Researcher: The target is the bacterial transcriptional regulator MraZ.

Target sequence: MDYFQRKLDDKRRLTIPSELREEFSSGVVITRGFKKYLHMYPKAVWDQLVEPELQGSILDETIADLNVKFRYGKIEAEMDVKQGRIVIEQNLLDYSEIDRELVAVRAGKYWRLMKP

Starting binder: GLTPAEIDKLTLSQILDLYDKGKLSAAELQAIAEKFERKGSPFFEQVARVFLKDRRAKDAANQ

Structure prediction before any mutation:
């Protein structure tokens, strides 16, 4: 599966398709992304691929700015066990201009969340 | 367009700014992905390849 569309429920929860739940079994990380997108990572991918590249001198303003971009409002949680849902905080929805519906597209080792 | 030497000198901040402004061609994004590959920066290589895929889709839609 390389893309899906979902409608958020009344509590701003995204239902992750059952085909992807093993991929996200380590946990889900949702951050601000480039432009107005959100990024959704399996926690294992965040820890192994993204976190090491965010490490660097805090005096390097580019690295510091990316840390702020990715960490402000960052969600790290497990899906609920019953329906594979994760809450997206309102500040992330505001950043991405997502109202109720979103499209998720596989972007290599992470997923891009965006308005339709 | 940017030369290979100019691309090698781009900082990450400059790349992100040019991308936001839509000023990077598919050829330039390919070179940027290869730059991050050579530097051993797999996350930023992947980011550049996603940007490249976006640009190629935009270019195809304009044909």
């Amino acid at each position: 599966m390389d893309y899906f569309q979902r409608k958020l429920d009344d509590k701003r929860r995204l239902t992750i398709p059952s085909e992807l739940r093993e991929e996200f079994s380590s946990g889900v990380v949702i951050t601000r992304g480039f432009k107005k997108y959100l990024h959704m990572y399996p926690k294992a991918v965040w820890d192994q691929l993204v976190e090491p590249e965010l490490q660097g001198s805090i005096l390097d303003e580019t690295i510091a700015d990316l840390n702020v971009k990715f960490r402000y409002g960052k969600i790290e949680a497990e899906m609920d066990v019953k329906q594979g849902r994760i809450v997206i905080e309102q500040n992330l929805l505001d950043y991405s201009e997502i109202d109720r519906e979103l499209v998720a597209v596989r972007a290599g080792k992470y997923w891009r969340l965006m308005k339709p | 367009g940017l030369t290979p030497a100019e691309i090698d000198k781009l900082t990450l901040s400059q790349i992100l700014d040019l991308y936001d402004k839509g000023k990077l061609s598919a050829a330039e994004l390919q070179a940027i992905a290869e730059k991050f590959e050579r530097k051993g920066s797999p996350f930023f290589e992947q980011v550049a390849r996603v940007f490249l895929k976006d640009r190629r889709a935009k270019d195809a839609a304009n044909q």

Modeller: All structures and outcomes here are computed predictions, untested by experiment.

Researcher: With binder swaps Ser13 to His and Leu16 to Ile, would it hold the target more firmly?

Modeller: No, less firmly, by prediction. Both sit in helix 2. Neither this mutant nor the start docks convincingly, so contacts offer no explanation.

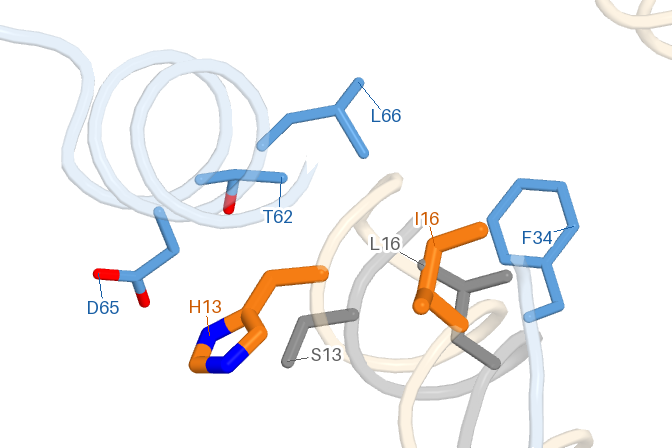
Ser13 to His and Leu16 to Ile, old side chains gray and new orange, with target Phe34, Thr62, Asp65 and Leu66 in blue. Dashes in these pictures mark polar contacts in a single prediction; the description keeps to bonds found in a majority of the models.

Researcher: Is binding worse or better with Phe43 to Met?

Modeller: Predicted to be worse. Helix 4 trades an aromatic ring for a flexible chain, and the binder's placement remains uncertain.

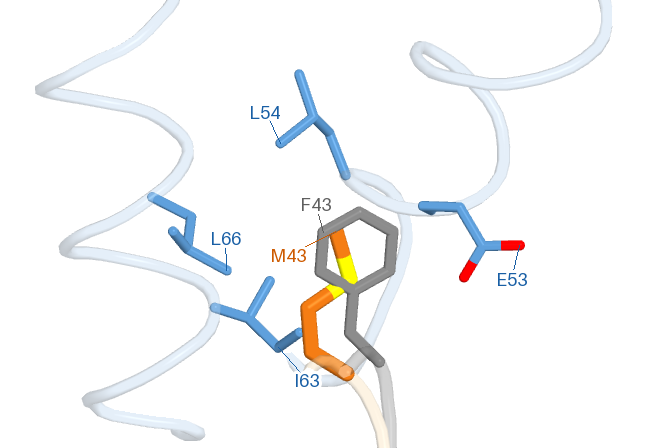
Phe43 to Met, with the old binder overlaid on the new pose, beside target Glu53, Leu54, Ile63 and Leu66.

Researcher: What happens to binding with Ser13 to His plus Ser41 to Tyr?

Modeller: It likely goes down. Larger rings replace serines in helix 2 and a loop, but there is no reliable pose to interpret.

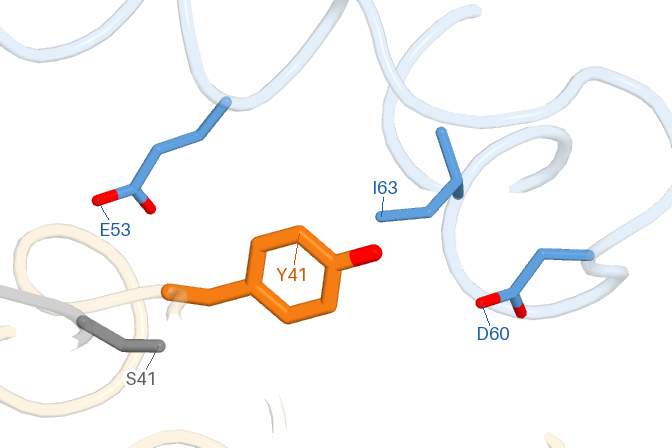
Ser41 to Tyr, with target Glu53, Asp60 and Ile63.

Researcher: Would Phe51 to His give a firmer hold?

Modeller: Yes, a firmer one is predicted. The binder now docks in a defined way, with His51 in helix 4 against target Phe34. This mutant becomes the parent sequence, on which further swaps are made.

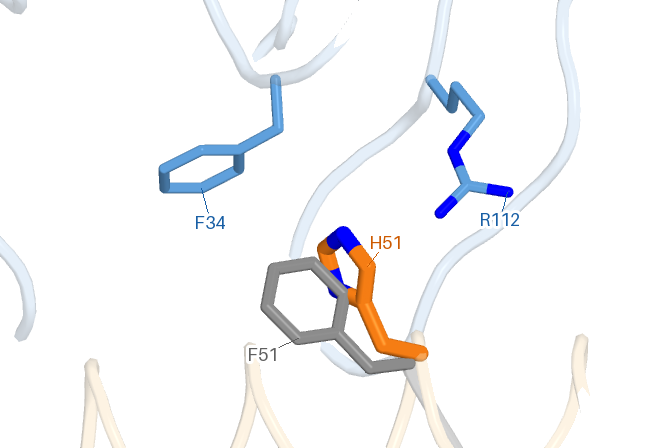
Phe51 to His, with target Phe34 and Arg112.

Researcher: Is binding worse or better with His51 to Leu?

Modeller: Far worse, as modelled. Histidine lies against target Phe34, whereas leucine leaves the docking uncertain, as phenylalanine does. The position may suit a small polar ring better than a purely hydrophobic group.

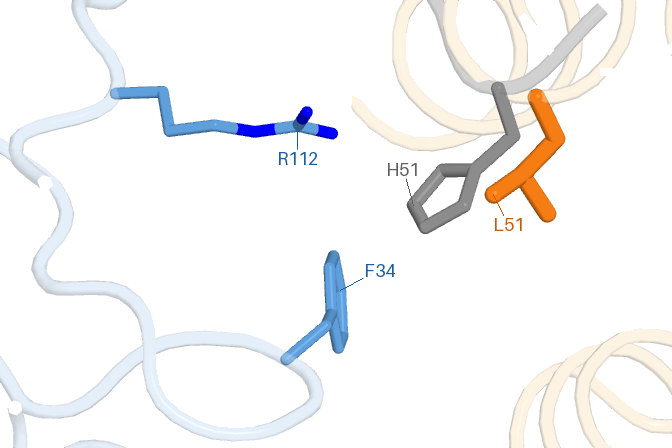
His51 to Leu, with target Phe34 and Arg112.

Researcher: What happens with Ser41 to Asp and Phe43 to Ser?

Modeller: Predicted binding falls sharply, and no dependable pose remains. In the parent sequence, Ser41 only grazes target Glu53, while Phe43 nestles among target Tyr41, Leu49, Val50, Glu53 and Phe70. Serine could leave that largely hydrophobic pocket empty, and aspartate could repel Glu53, but the effects cannot be separated.

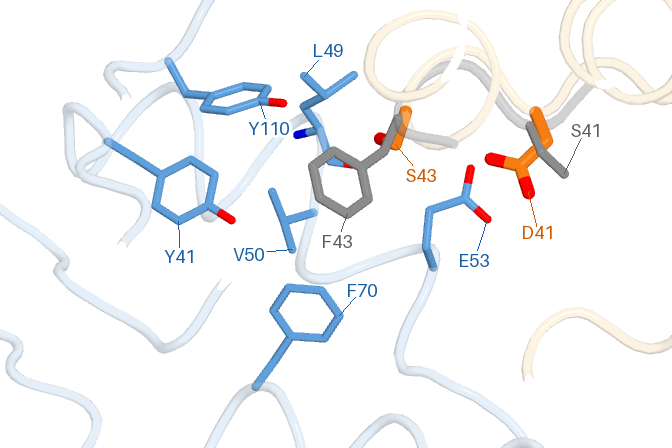
Ser41 to Asp and Phe43 to Ser, overlaid on the earlier pose, with target Tyr41, Leu49, Glu53 and Phe70.

Researcher: Would Leu12 to Pro with Tyr19 to Phe tighten the hold?

Modeller: Yes, it is expected to. In helix 2, proline keeps leucine's contact with target Thr62 but gives up Leu66. Position 19 sheds its hydroxyl and stays against target Phe34. Binder Leu16 and Phe44 newly reach target Leu66 and Phe70, respectively, suggesting a closer hydrophobic fit. Both swaps carry forward.

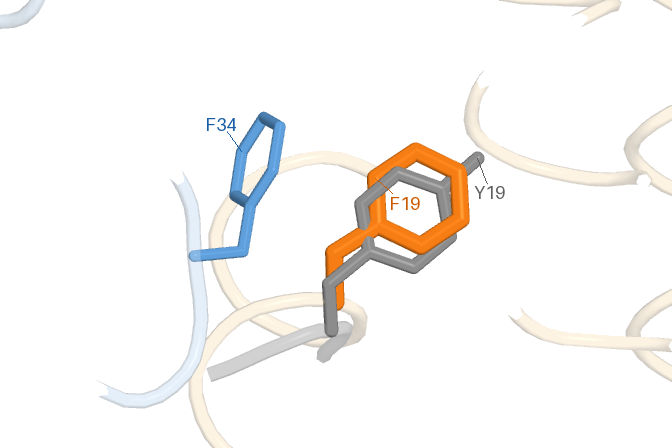
Tyr19 to Phe, with target Phe34.

Researcher: Is binding worse or better with Leu16 to Val?

Modeller: Better, by prediction. Valine retains target Phe34 and Leu66 and adds Lys69, while binder Ser13 reaches target Thr62. The shorter side chain may let helix 2 settle closer, although binder Phe43 loses target Tyr110 and binder Phe44 loses target Phe70. Val16 joins the parent sequence.

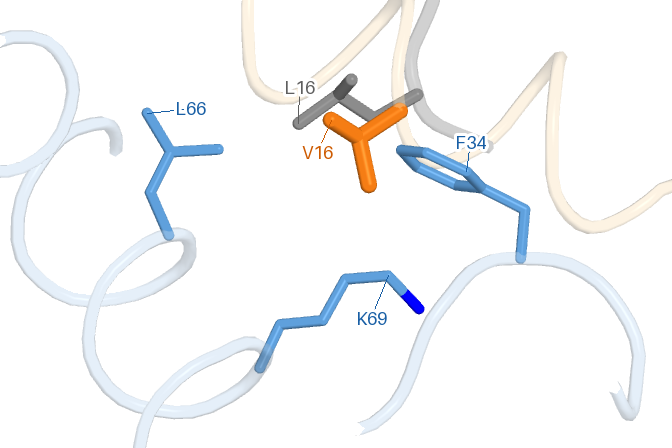
Leu16 to Val, with target Phe34, Leu66 and Lys69.

Researcher: What happens in the Pro12 to Leu mutant?

Modeller: Binding is expected to stay put. Proline now only brushes target Thr62 and Leu66, and leucine rests against Leu66 without evident benefit. Proline stays, though it seems dispensable here.

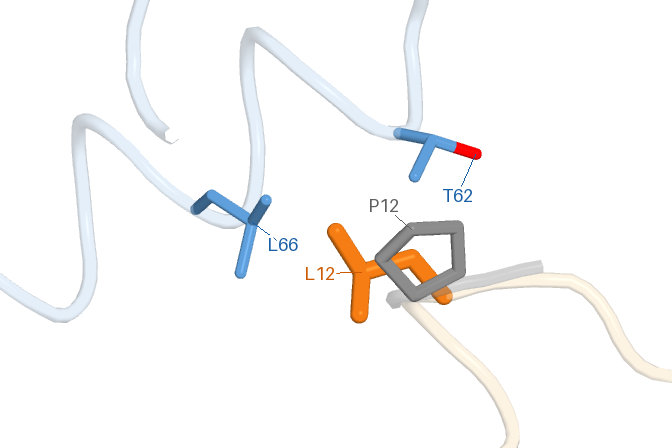
Pro12 to Leu, with target Thr62 and Leu66.

Researcher: Would Pro42 to Val and His51 to Asn make the binder hold more firmly?

Modeller: No, less firmly, as modelled. Either residue at 42, early in helix 4, touches target Leu49. Asn51 loses histidine's contact with target Phe34 and merely skims Lys35. Binder Phe43 regains target Tyr110, but binder Gln46 loses target Gly108. Losing the histidine ring may matter, though neither swap is tested alone.

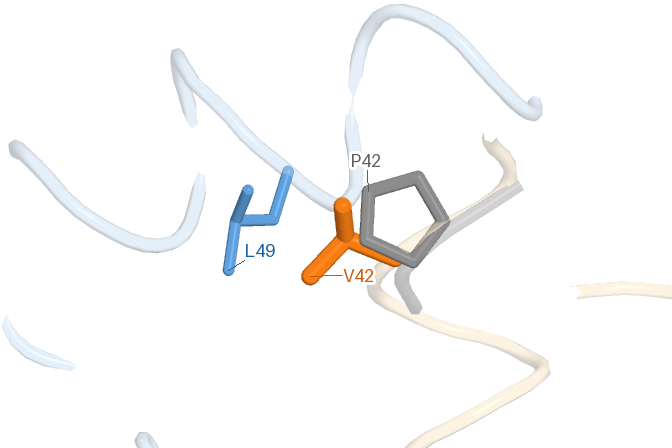
Pro42 to Val, with target Leu49.

Researcher: Is binding worse or better with Val50 to Phe?

Modeller: Predicted binding is worse. This helix 4 valine sits against target Ala107. Phenylalanine also reaches target Arg112, but binder Gln46 loses its packing against target Gly108 and Lys109. The extra bulk may push the helix away from that loop.

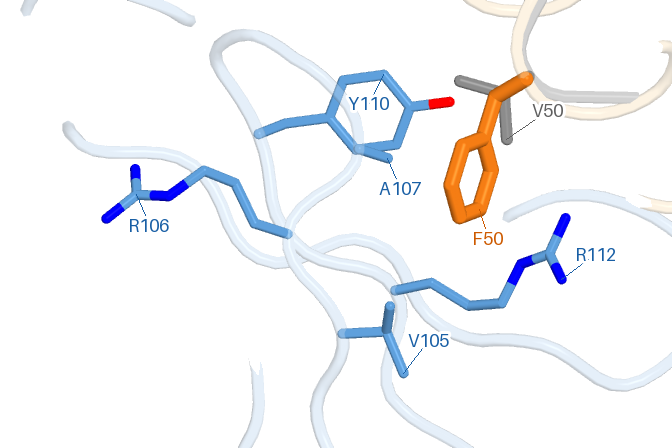
Val50 to Phe, with target Ala107, Tyr110 and Arg112.

Researcher: What happens with Asp20 to Lys?

Modeller: Computed binding drops steeply, and the docking becomes unreliable. From helix 2, Asp20 touches target Phe34, hydrogen-bonds to the backbone of target Lys35 and forms a salt bridge with target Lys69. Reversing the charge probably replaces attraction with repulsion.

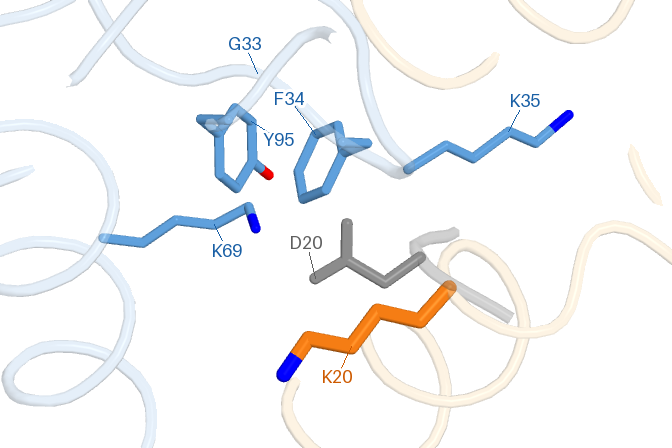
Asp20 to Lys, with target Phe34, Lys35 and Lys69.

Researcher: Would Gly22 to Ala with Val50 to Leu strengthen the hold?

Modeller: No, the predicted hold is far weaker. Loop position 22 hardly meets target Lys35 either way. Leu50 keeps target Ala107 and adds Arg112, and binder Phe44 regains target Phe70. However, binder Gln46 loses target Gly108 and Lys109, including a hydrogen bond to the latter's backbone. That echoes the apparent crowding with Phe50, though losing glycine's flexibility could also contribute.

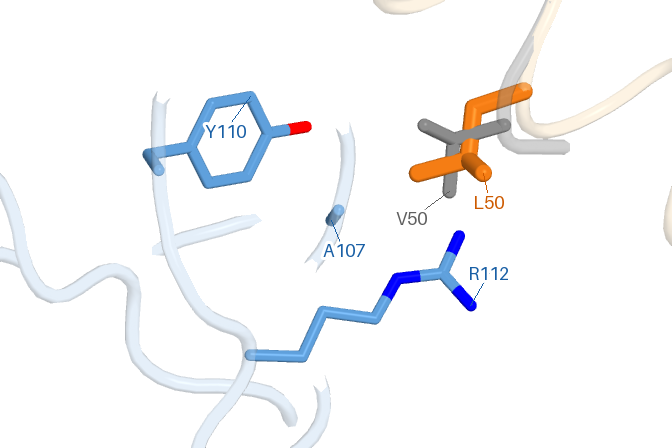
Val50 to Leu, with target Ala107, Tyr110 and Arg112.

Researcher: Is binding worse or better with Phe43 to Leu and Asp54 to Thr?

Modeller: Much worse, by prediction, with no trustworthy pose. Helix 4 loses both the ring that fills the hydrophobic pocket and the charge that pairs with target Arg112. Either loss, or both, could be responsible.

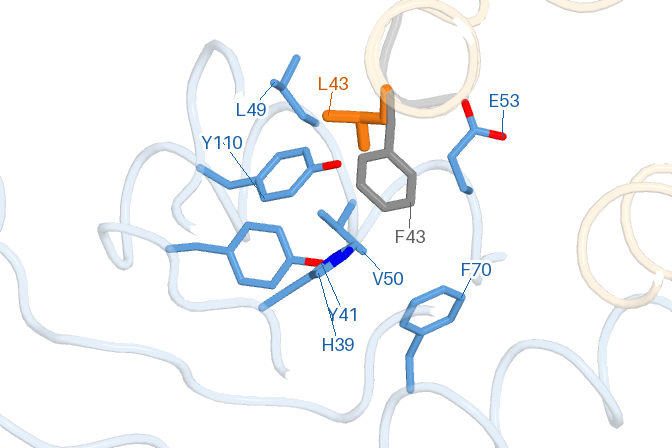
Phe43 to Leu, overlaid on the earlier pose, with target Tyr41, Leu49, Val50 and Phe70.

Researcher: What happens with Phe36 to Leu and Gln46 to Met?

Modeller: Binding is expected to go up. Position 36, in helix 3, has no lasting target contact before or after. Met46 gives up glutamine's hydrogen bond but keeps target Gly108, Lys109 and Tyr110 and adds Leu49, which plausibly suits its nonpolar chain. Binder Pro12 settles against target Thr62, while binder Phe43 regains target Tyr110 and hydrogen-bonds through its backbone to target Glu53. Both swaps enter the parent sequence, their separate contributions unknown.

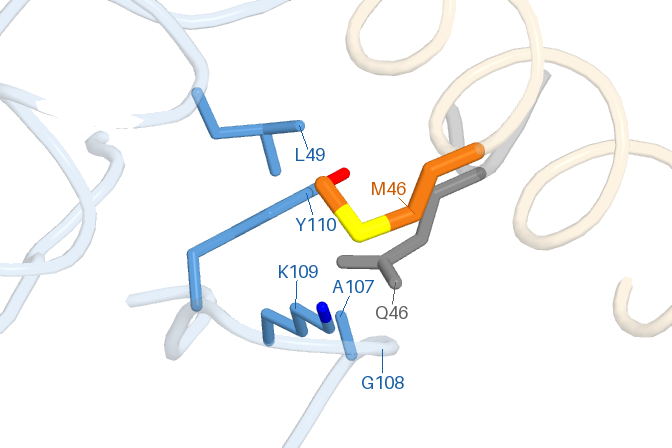
Gln46 to Met, with target Leu49, Gly108, Lys109 and Tyr110.

Researcher: Would Pro12 to Leu and Val16 to Leu give a firmer hold?

Modeller: No, about as firm as before, by prediction. Position 12 trades target Thr62 for Leu66, while position 16 keeps target Phe34 and Leu66 but loses Lys69. Valine's earlier advantage may therefore depend on the surrounding sequence. The parent sequence stays.

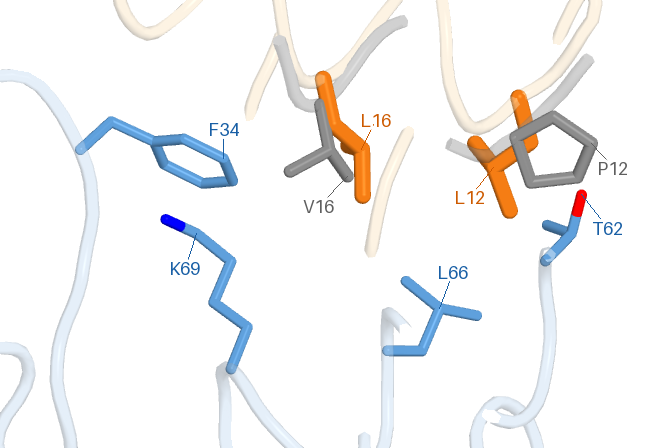
Pro12 to Leu and Val16 to Leu, with target Phe34, Thr62, Leu66 and Lys69.

Researcher: Is binding worse or better with Asp20 to Ser?

Modeller: Worse, as computed. Serine only grazes target Phe34, Lys35 and Lys69, without aspartate's hydrogen bond or salt bridge, and binder Phe43 loses target Phe70. A neutral residue costs less than lysine does, consistent with a preference for negative charge here.

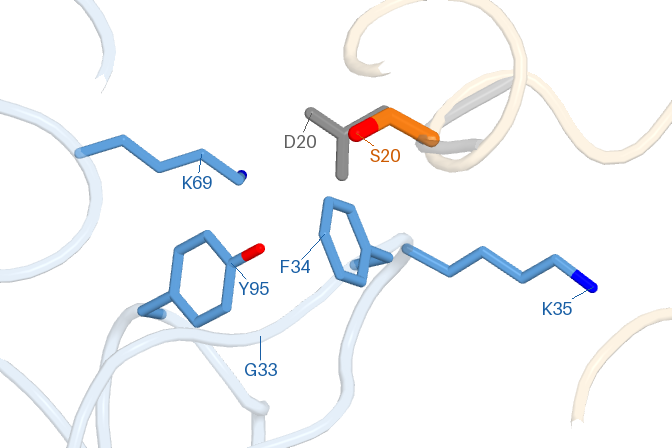
Asp20 to Ser, with target Phe34, Lys35 and Lys69.

Researcher: Which design comes out best overall?

Modeller: The one carrying Leu12 to Pro, Leu16 to Val, Tyr19 to Phe, Phe36 to Leu, Gln46 to Met and Phe51 to His. It has a confidently modelled interface and is predicted to bind far better than the start.

Final binder: GLTPAEIDKLTPSQIVDLFDKGKLSAAELQAIAEKLERKGSPFFEMVARVHLKDRRAKDAANQ

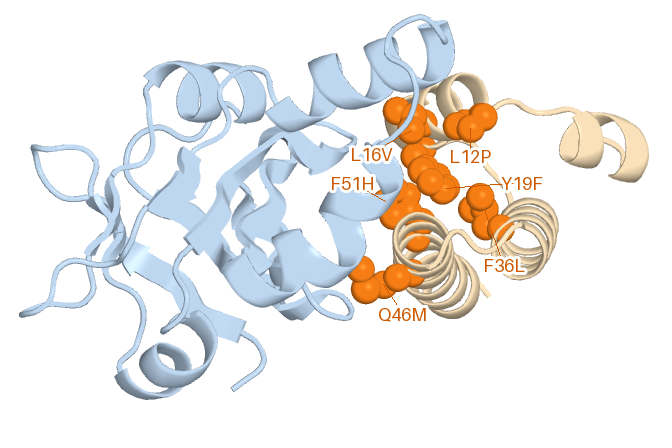
The final complex, with the target pale blue, the binder pale orange and side chains that differ from the start as orange spheres.

Researcher: What does this target want from a binder?

Modeller: The predictions favor a mostly hydrophobic face on helices 2 and 4. Binder Val16, Phe19, Val47 and His51 gather around target Phe34, with histidine preferred over phenylalanine or leucine at 51. Binder Phe43 places an aromatic ring among target Tyr41, Leu49, Val50 and Phe70, flanked by the binder's nonpolar Pro42, Phe44 and Met46. A compact valine at 50 suits target Ala107, while position 12 accepts proline or leucine.

They also favor acidic partners for the target's positive charges: binder Asp20 with Lys69 and, less certainly, binder Asp54 with Arg112. Binder Ser13 and Ser41 add hydrogen bonds to target Asp65 and Glu53, respectively.

They argue against removing the charge at 20, losing the ring at 43 or enlarging the side chain at 50, where a new contact comes with the loss of others nearby.